User: The target is the HMA domain of the probable copper-transporting ATPase PacS from Synechococcus elongatus: NQQTLTLRGMGCAACAGRIEALIQALPGVQECSVNFGAEQAQVCYDPALTQVAAIQAAIEAAGYHAF

The starting binder is this nanobody: QVQLVESGGGLVQAGGSLRLSCAASGFTLNPEINWWYRQAPGKEREWVAAIGRKKGREWYADSVKGRFTISRDNAKNTVYLQMNSLKPEDTAVYYCNVVVEDSDGNFREYWGQGTQVTVSA

Predicted structure:
Amino acid sequence: NQQTLTLRGMGCAACAGRIEALIQALPGVQECSVNFGAEQAQVCYDPALTQVAAIQAAIEAAGYHAF
Amino acid sequence: QVQLVESGGGLVQAGGSLRLSCAASGFTLNPEINWWYRQAPGKEREWVAAIGRKKGREWYADSVKGRFTISRDNAKNTVYLQMNSLKPEDTAVYYCNVVVEDSDGNFREYWGQGTQVTVSA
Repeated sequence: NQQTLTLRGMGCAACAGRIEALIQALPGVQECSVNFGAEQAQVCYDPALTQVAAIQAAIEAAGYHAF
Repeated sequence: QVQLVESGGGLVQAGGSLRLSCAASGFTLNPEINWWYRQAPGKEREWVAAIGRKKGREWYADSVKGRFTISRDNAKNTVYLQMNSLKPEDTAVYYCNVVVEDSDGNFREYWGQGTQVTVSA
């Protein structure tokens, strides 16, 4: 599955890299691309292994917001 | 050396309850988020629940909502998974997982060895 999430709370371009690395490290995530200017993440994941809610949980835990 | 140790698994009849624990040993971790995963025979490991460091932030897979509750005891450096209304399809090895940020800003994963849960009809 592929999902686009709107991100809030990014203060700089370095935040985009940090969020990208976090999501990429999650079990069940295949690819992640974070665009700082668009405030969006595109995530490819295996729905048998994870759900969007788990990806959102990780982003929220890091101090950002995902919609 | 960081270790996560799951415990509390066992054999239980359908409709029963178990409480799993995940204790950090070696030294204290302060992870951003704690996870539970499970792996049934012949299947890949799937996400079950998560709890954030800040209170009140819990997330659950659809298949376990309303039956499982994740919690943590920071003083004991332990995360729990209370499993109620267990079904045979909950049979799996349950793993805890943490993701922490190291001093370089990189994320590191730590996994426990797993604890077996078997639910009989």

Where do they meet?

Model: On the target's helical stretches R18 to A25 and A53 to A61, plus loop residues L26, P27 and A48 to Q51. This surface is rich in alanine and leucine, with charges at R18 and E60. Numbering runs sequentially along each chain, with no antibody scheme. All structures and binding verdicts here are computed, not measured.

User: Is the binder's F107V mutant better, worse or the same at binding?

Model: About the same, by prediction. In CDR3, valine rests against target A21 and L22 just as phenylalanine does, so the ring seems dispensable. The starting sequence remains the working design.

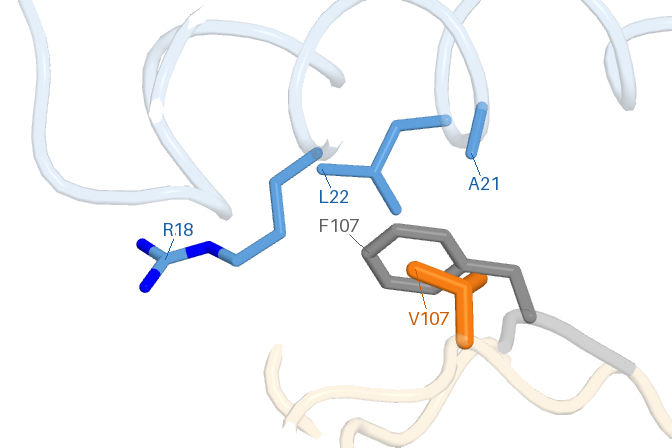
F107V beside target R18, A21 and L22, with the old side chain gray, the new one orange and target residues blue. In every panel, a dashed line is a polar contact in that particular model; a bond that most other predictions lack is treated as absent in the text.

User: How would binding shift with E101D?

Model: It probably wouldn't. The shorter aspartate keeps this CDR3 position's salt bridge to target R18, suggesting either acid serves. E101 stays.

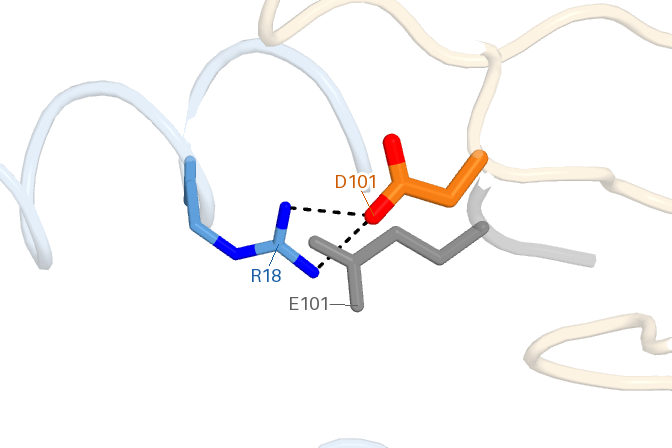
E101D beside target R18.

User: What's the verdict on R57N?

Model: Unfavorable: weaker predicted binding. R57 in CDR2 forms a salt bridge with target E60, which neutral asparagine cannot do. That may matter, but the mutant has no reliable pose to confirm it.

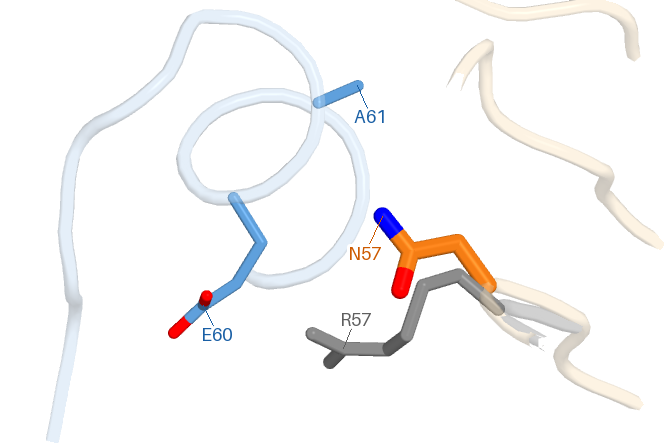
R57N beside target E60 and A61.

User: Is binding lower or higher after I33T+R57S?

Model: Lower, as modelled. I33 in CDR1 lies against target A57, A58 and A61, and threonine is smaller and more polar. Serine gives up the charge facing target E60. The mutant's placement is uncertain, and neither swap can be blamed alone.

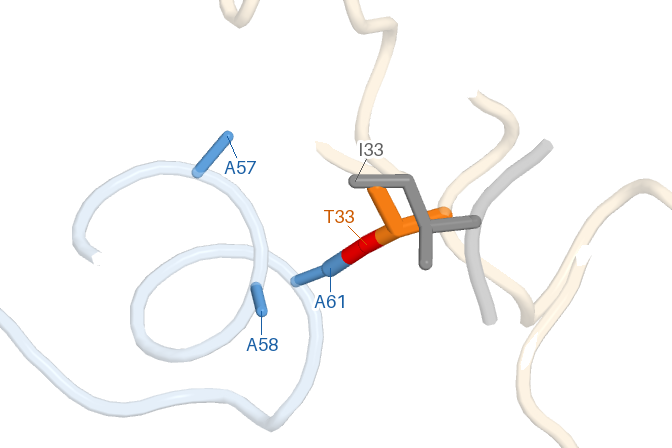
I33T beside target A57, A58 and A61.

User: What happens to binding with V99I?

Model: It likely stays put. V99 in CDR3 only grazes target L22. Isoleucine's extra carbon makes fuller contact, but brings no clear benefit, so valine stays.

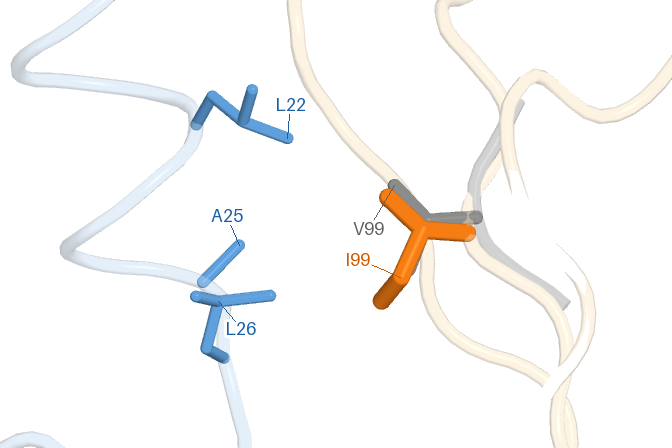
V99I beside target L22, A25 and L26.

User: Would you keep W35D+W59F or drop it?

Model: Drop it; predicted binding suffers. W35 in CDR1 covers target L26, A54 and A58, while W59 in CDR2 leans on target A57 and E60. A charge against that nonpolar patch is plausibly costly, and phenylalanine offers less surface than tryptophan. No dependable pose emerges, and the two effects can't be separated.

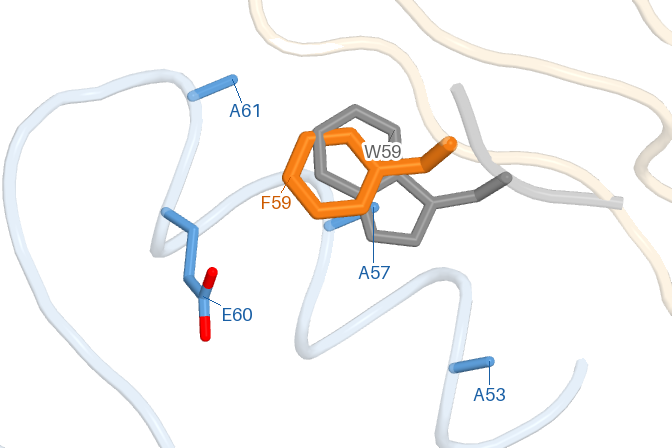
W59F beside target A53, A57, E60 and A61.

User: Does I33Q come out better, worse or the same?

Model: Worse, in the prediction. It puts a polar amide where isoleucine meets the methyl groups of target A57, A58 and A61. Those alanines probably favor a nonpolar partner, though the new contacts are uncertain.

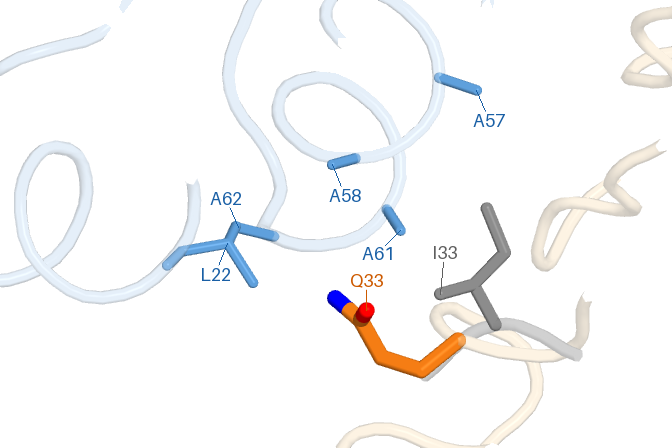
I33Q beside target L22, A57, A58 and A61.

User: How would binding shift if the binder took on G52K+V99L?

Model: It would probably strengthen, making this the working design. G52 in CDR2 has no lasting contact, whereas lysine forms a salt bridge with target E60. L99 settles against target L22, which valine only brushes. Binder E32, W35 and E46 also gain contact with target A61, A57 and L49, respectively. Either swap, or both, could be responsible.

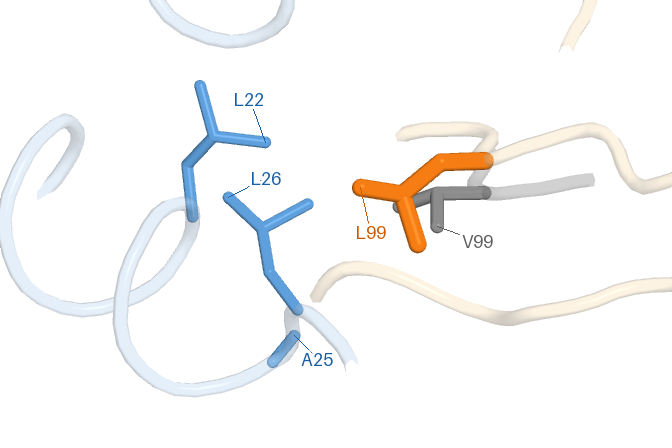
V99L beside target L22, A25 and L26.

User: What's the verdict on adding G105S?

Model: Favorable: stronger predicted binding, so it joins the working design. Glycine at this CDR3 position makes no consistent contact, and serine only skims target A21. Binder K52 trades its salt bridge with target E60 for a hydrogen bond to that residue's backbone, and binder D62 loses its packing against target Q51. These contacts don't explain the gain, though serine may restrain the loop.

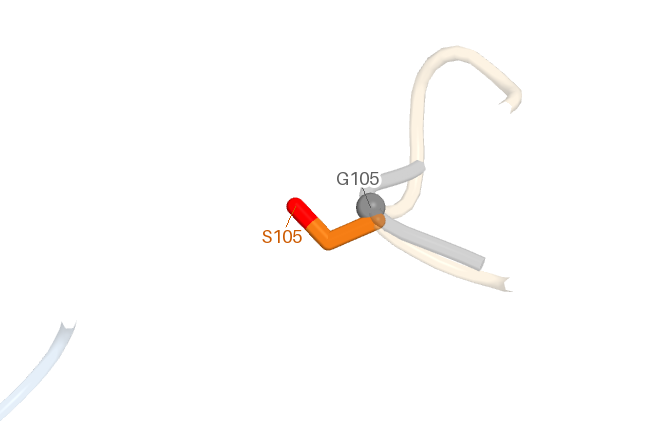
G105S, with no target residue close enough to be drawn.

User: Is binding lower or higher after E109N?

Model: Much higher, as computed, and the swap is carried forward. E109 in CDR3 sits loosely by target A25, L26 and P27, with no positive partner among them. Asparagine hydrogen-bonds to the backbone of target A25. A neutral amide can donate to a backbone carbonyl, which a carboxylate cannot, and that may explain the gain. It comes despite binder K52 losing its hydrogen bond to target E60.

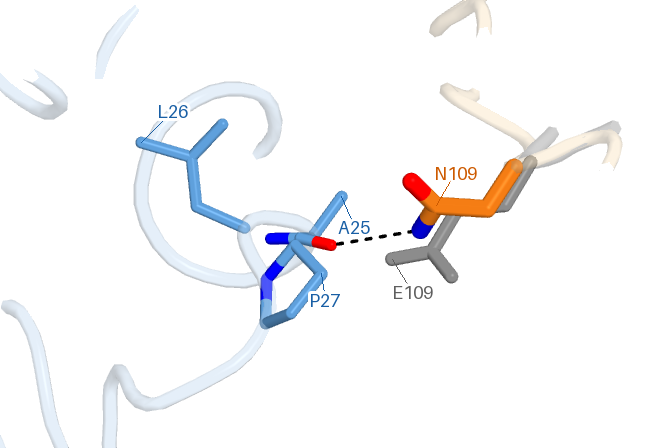
E109N beside target A25, L26 and P27.

User: What happens to binding with R57K?

Model: It likely holds level. Arginine's salt bridge to target E60 disappears, and lysine finds no stable contact, so that bridge appears inessential in this design. Positive charge nearby may be enough, which would fit the poorer asparagine and serine mutants, although those come from the starting sequence. R57 stays.

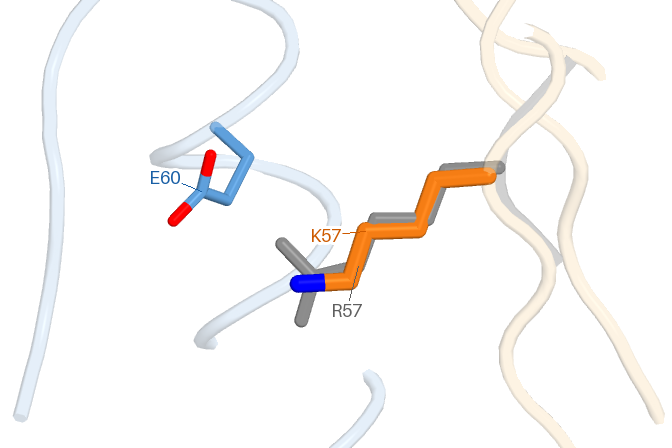
R57K beside target E60.

User: Would you keep or drop I33E+L99Y?

Model: Drop it; predicted binding falls sharply. I33 rests on target A57 and A61, and L99 lightly touches target L22, A25 and L26. Glutamate brings charge to the alanines, near the acidic target E60, while tyrosine may crowd the leucines. With two swaps and no trustworthy pose, both explanations are tentative.

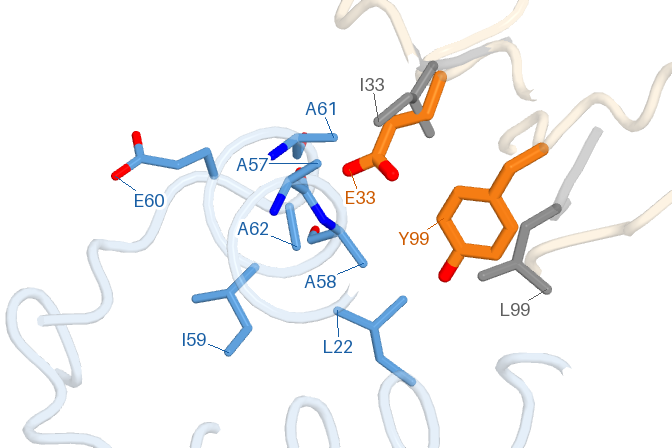
I33E+L99Y laid onto the earlier design's pose, with target L22 and A57 to A62.

User: Is E101Y+N109W better, worse or the same as the working design?

Model: Far worse, by prediction. Y101 no longer holds target R18. W109 gives up the hydrogen bond to target A25 and instead lies against target L22, L26 and A58. Other contacts rearrange: binder K52 regains its salt bridge to target E60, while binder W35 leaves target L26 and binder W59 leaves target E60. The new packing apparently cannot offset the losses, though each swap's share is unknown.

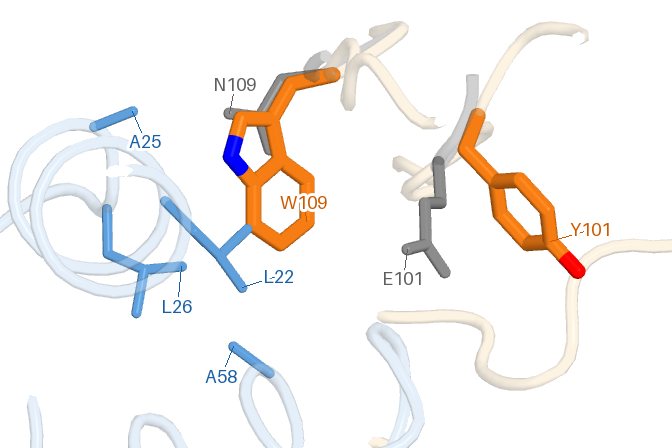
E101Y+N109W with the old binder laid onto the new pose, beside target L22, A25, L26 and A58.

User: How would binding shift with E101W alone?

Model: It would likely weaken. Glutamate both lies against target R18 and pairs with its charge. Tryptophan keeps only the packing, which points to the salt bridge as the useful part.

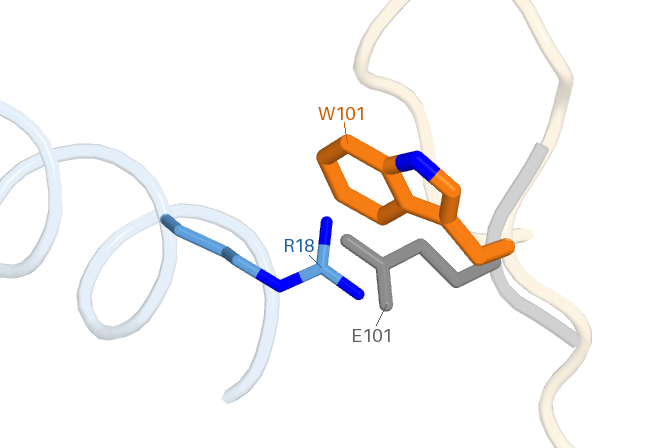
E101W beside target R18.

User: What's the verdict on E101R?

Model: Unfavorable: binding is expected to weaken. Arginine still touches target R18, but replaces the salt bridge with two positive charges close together, which probably repel. Firmer contact between binder L99 and target L22 doesn't make up for it.

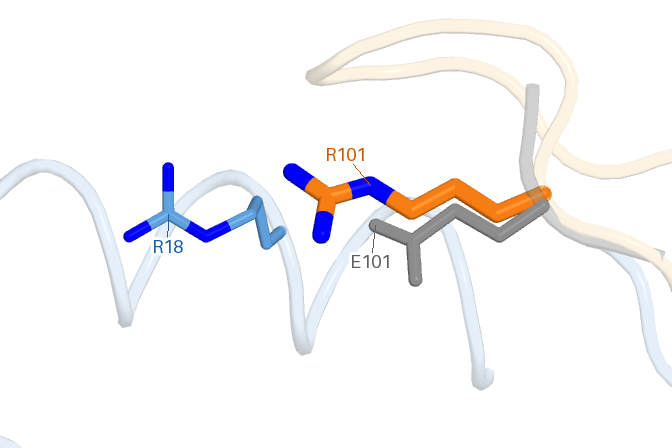
E101R beside target R18.

User: Is binding lower or higher after L99M?

Model: Neither; the prediction is essentially the same. Flexible methionine fits more snugly against target L22, A25 and L26 than leucine does. As with V99I, closer packing here brings no clear gain, so L99 stays.

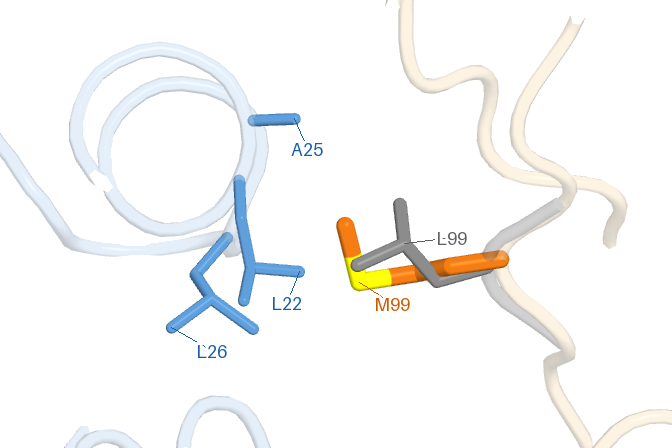
L99M beside target L22, A25 and L26.

User: Which design comes out best overall?

Model: The one carrying G52K+V99L+G105S+E109N, with a confidently modelled interface and far stronger predicted binding than the start: QVQLVESGGGLVQAGGSLRLSCAASGFTLNPEINWWYRQAPGKEREWVAAIKRKKGREWYADSVKGRFTISRDNAKNTVYLQMNSLKPEDTAVYYCNVLVEDSDSNFRNYWGQGTQVTVSA

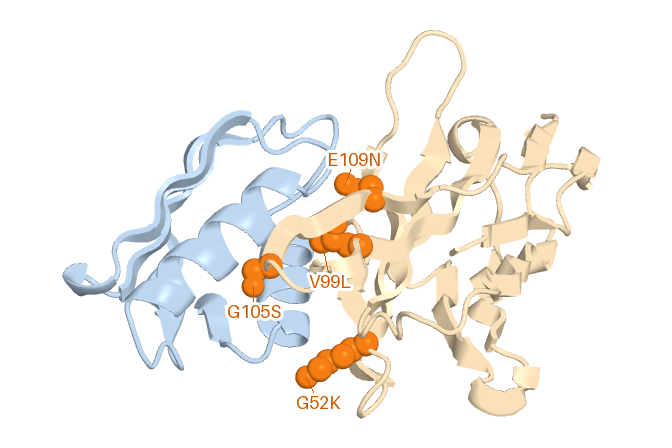
The final complex, with the target pale blue, the binder pale orange and side chains that differ from the start as orange spheres.

User: So what does this target want from a binder?

Model: The predictions favor nonpolar cover for its alanines and leucines. Binder I33, W35 and W59 supply it over target L26 and the A53 to A61 helix. The framework extends it, with W47 against target Q51, A53 and A54, and Y37 and W111 on target P27, though no swap tests those three. Binder positions 99 and 107 face target L22 and tolerate some variety among nonpolar side chains.

Around that core, the predictions favor an acid at binder 101 for target R18, a positive residue at 57 near target E60, and asparagine at 109 for the backbone of target A25. Serine at 105 helps for unclear reasons, while K52 and L99 are supported only as a pair.

They disfavor polar or charged residues at binder 33, a small neutral residue at 57, and an aromatic or positive one at 101. Aspartate at 35, phenylalanine at 59, tyrosine at 99 and tryptophan at 109 also warrant caution, though each appears only alongside another swap.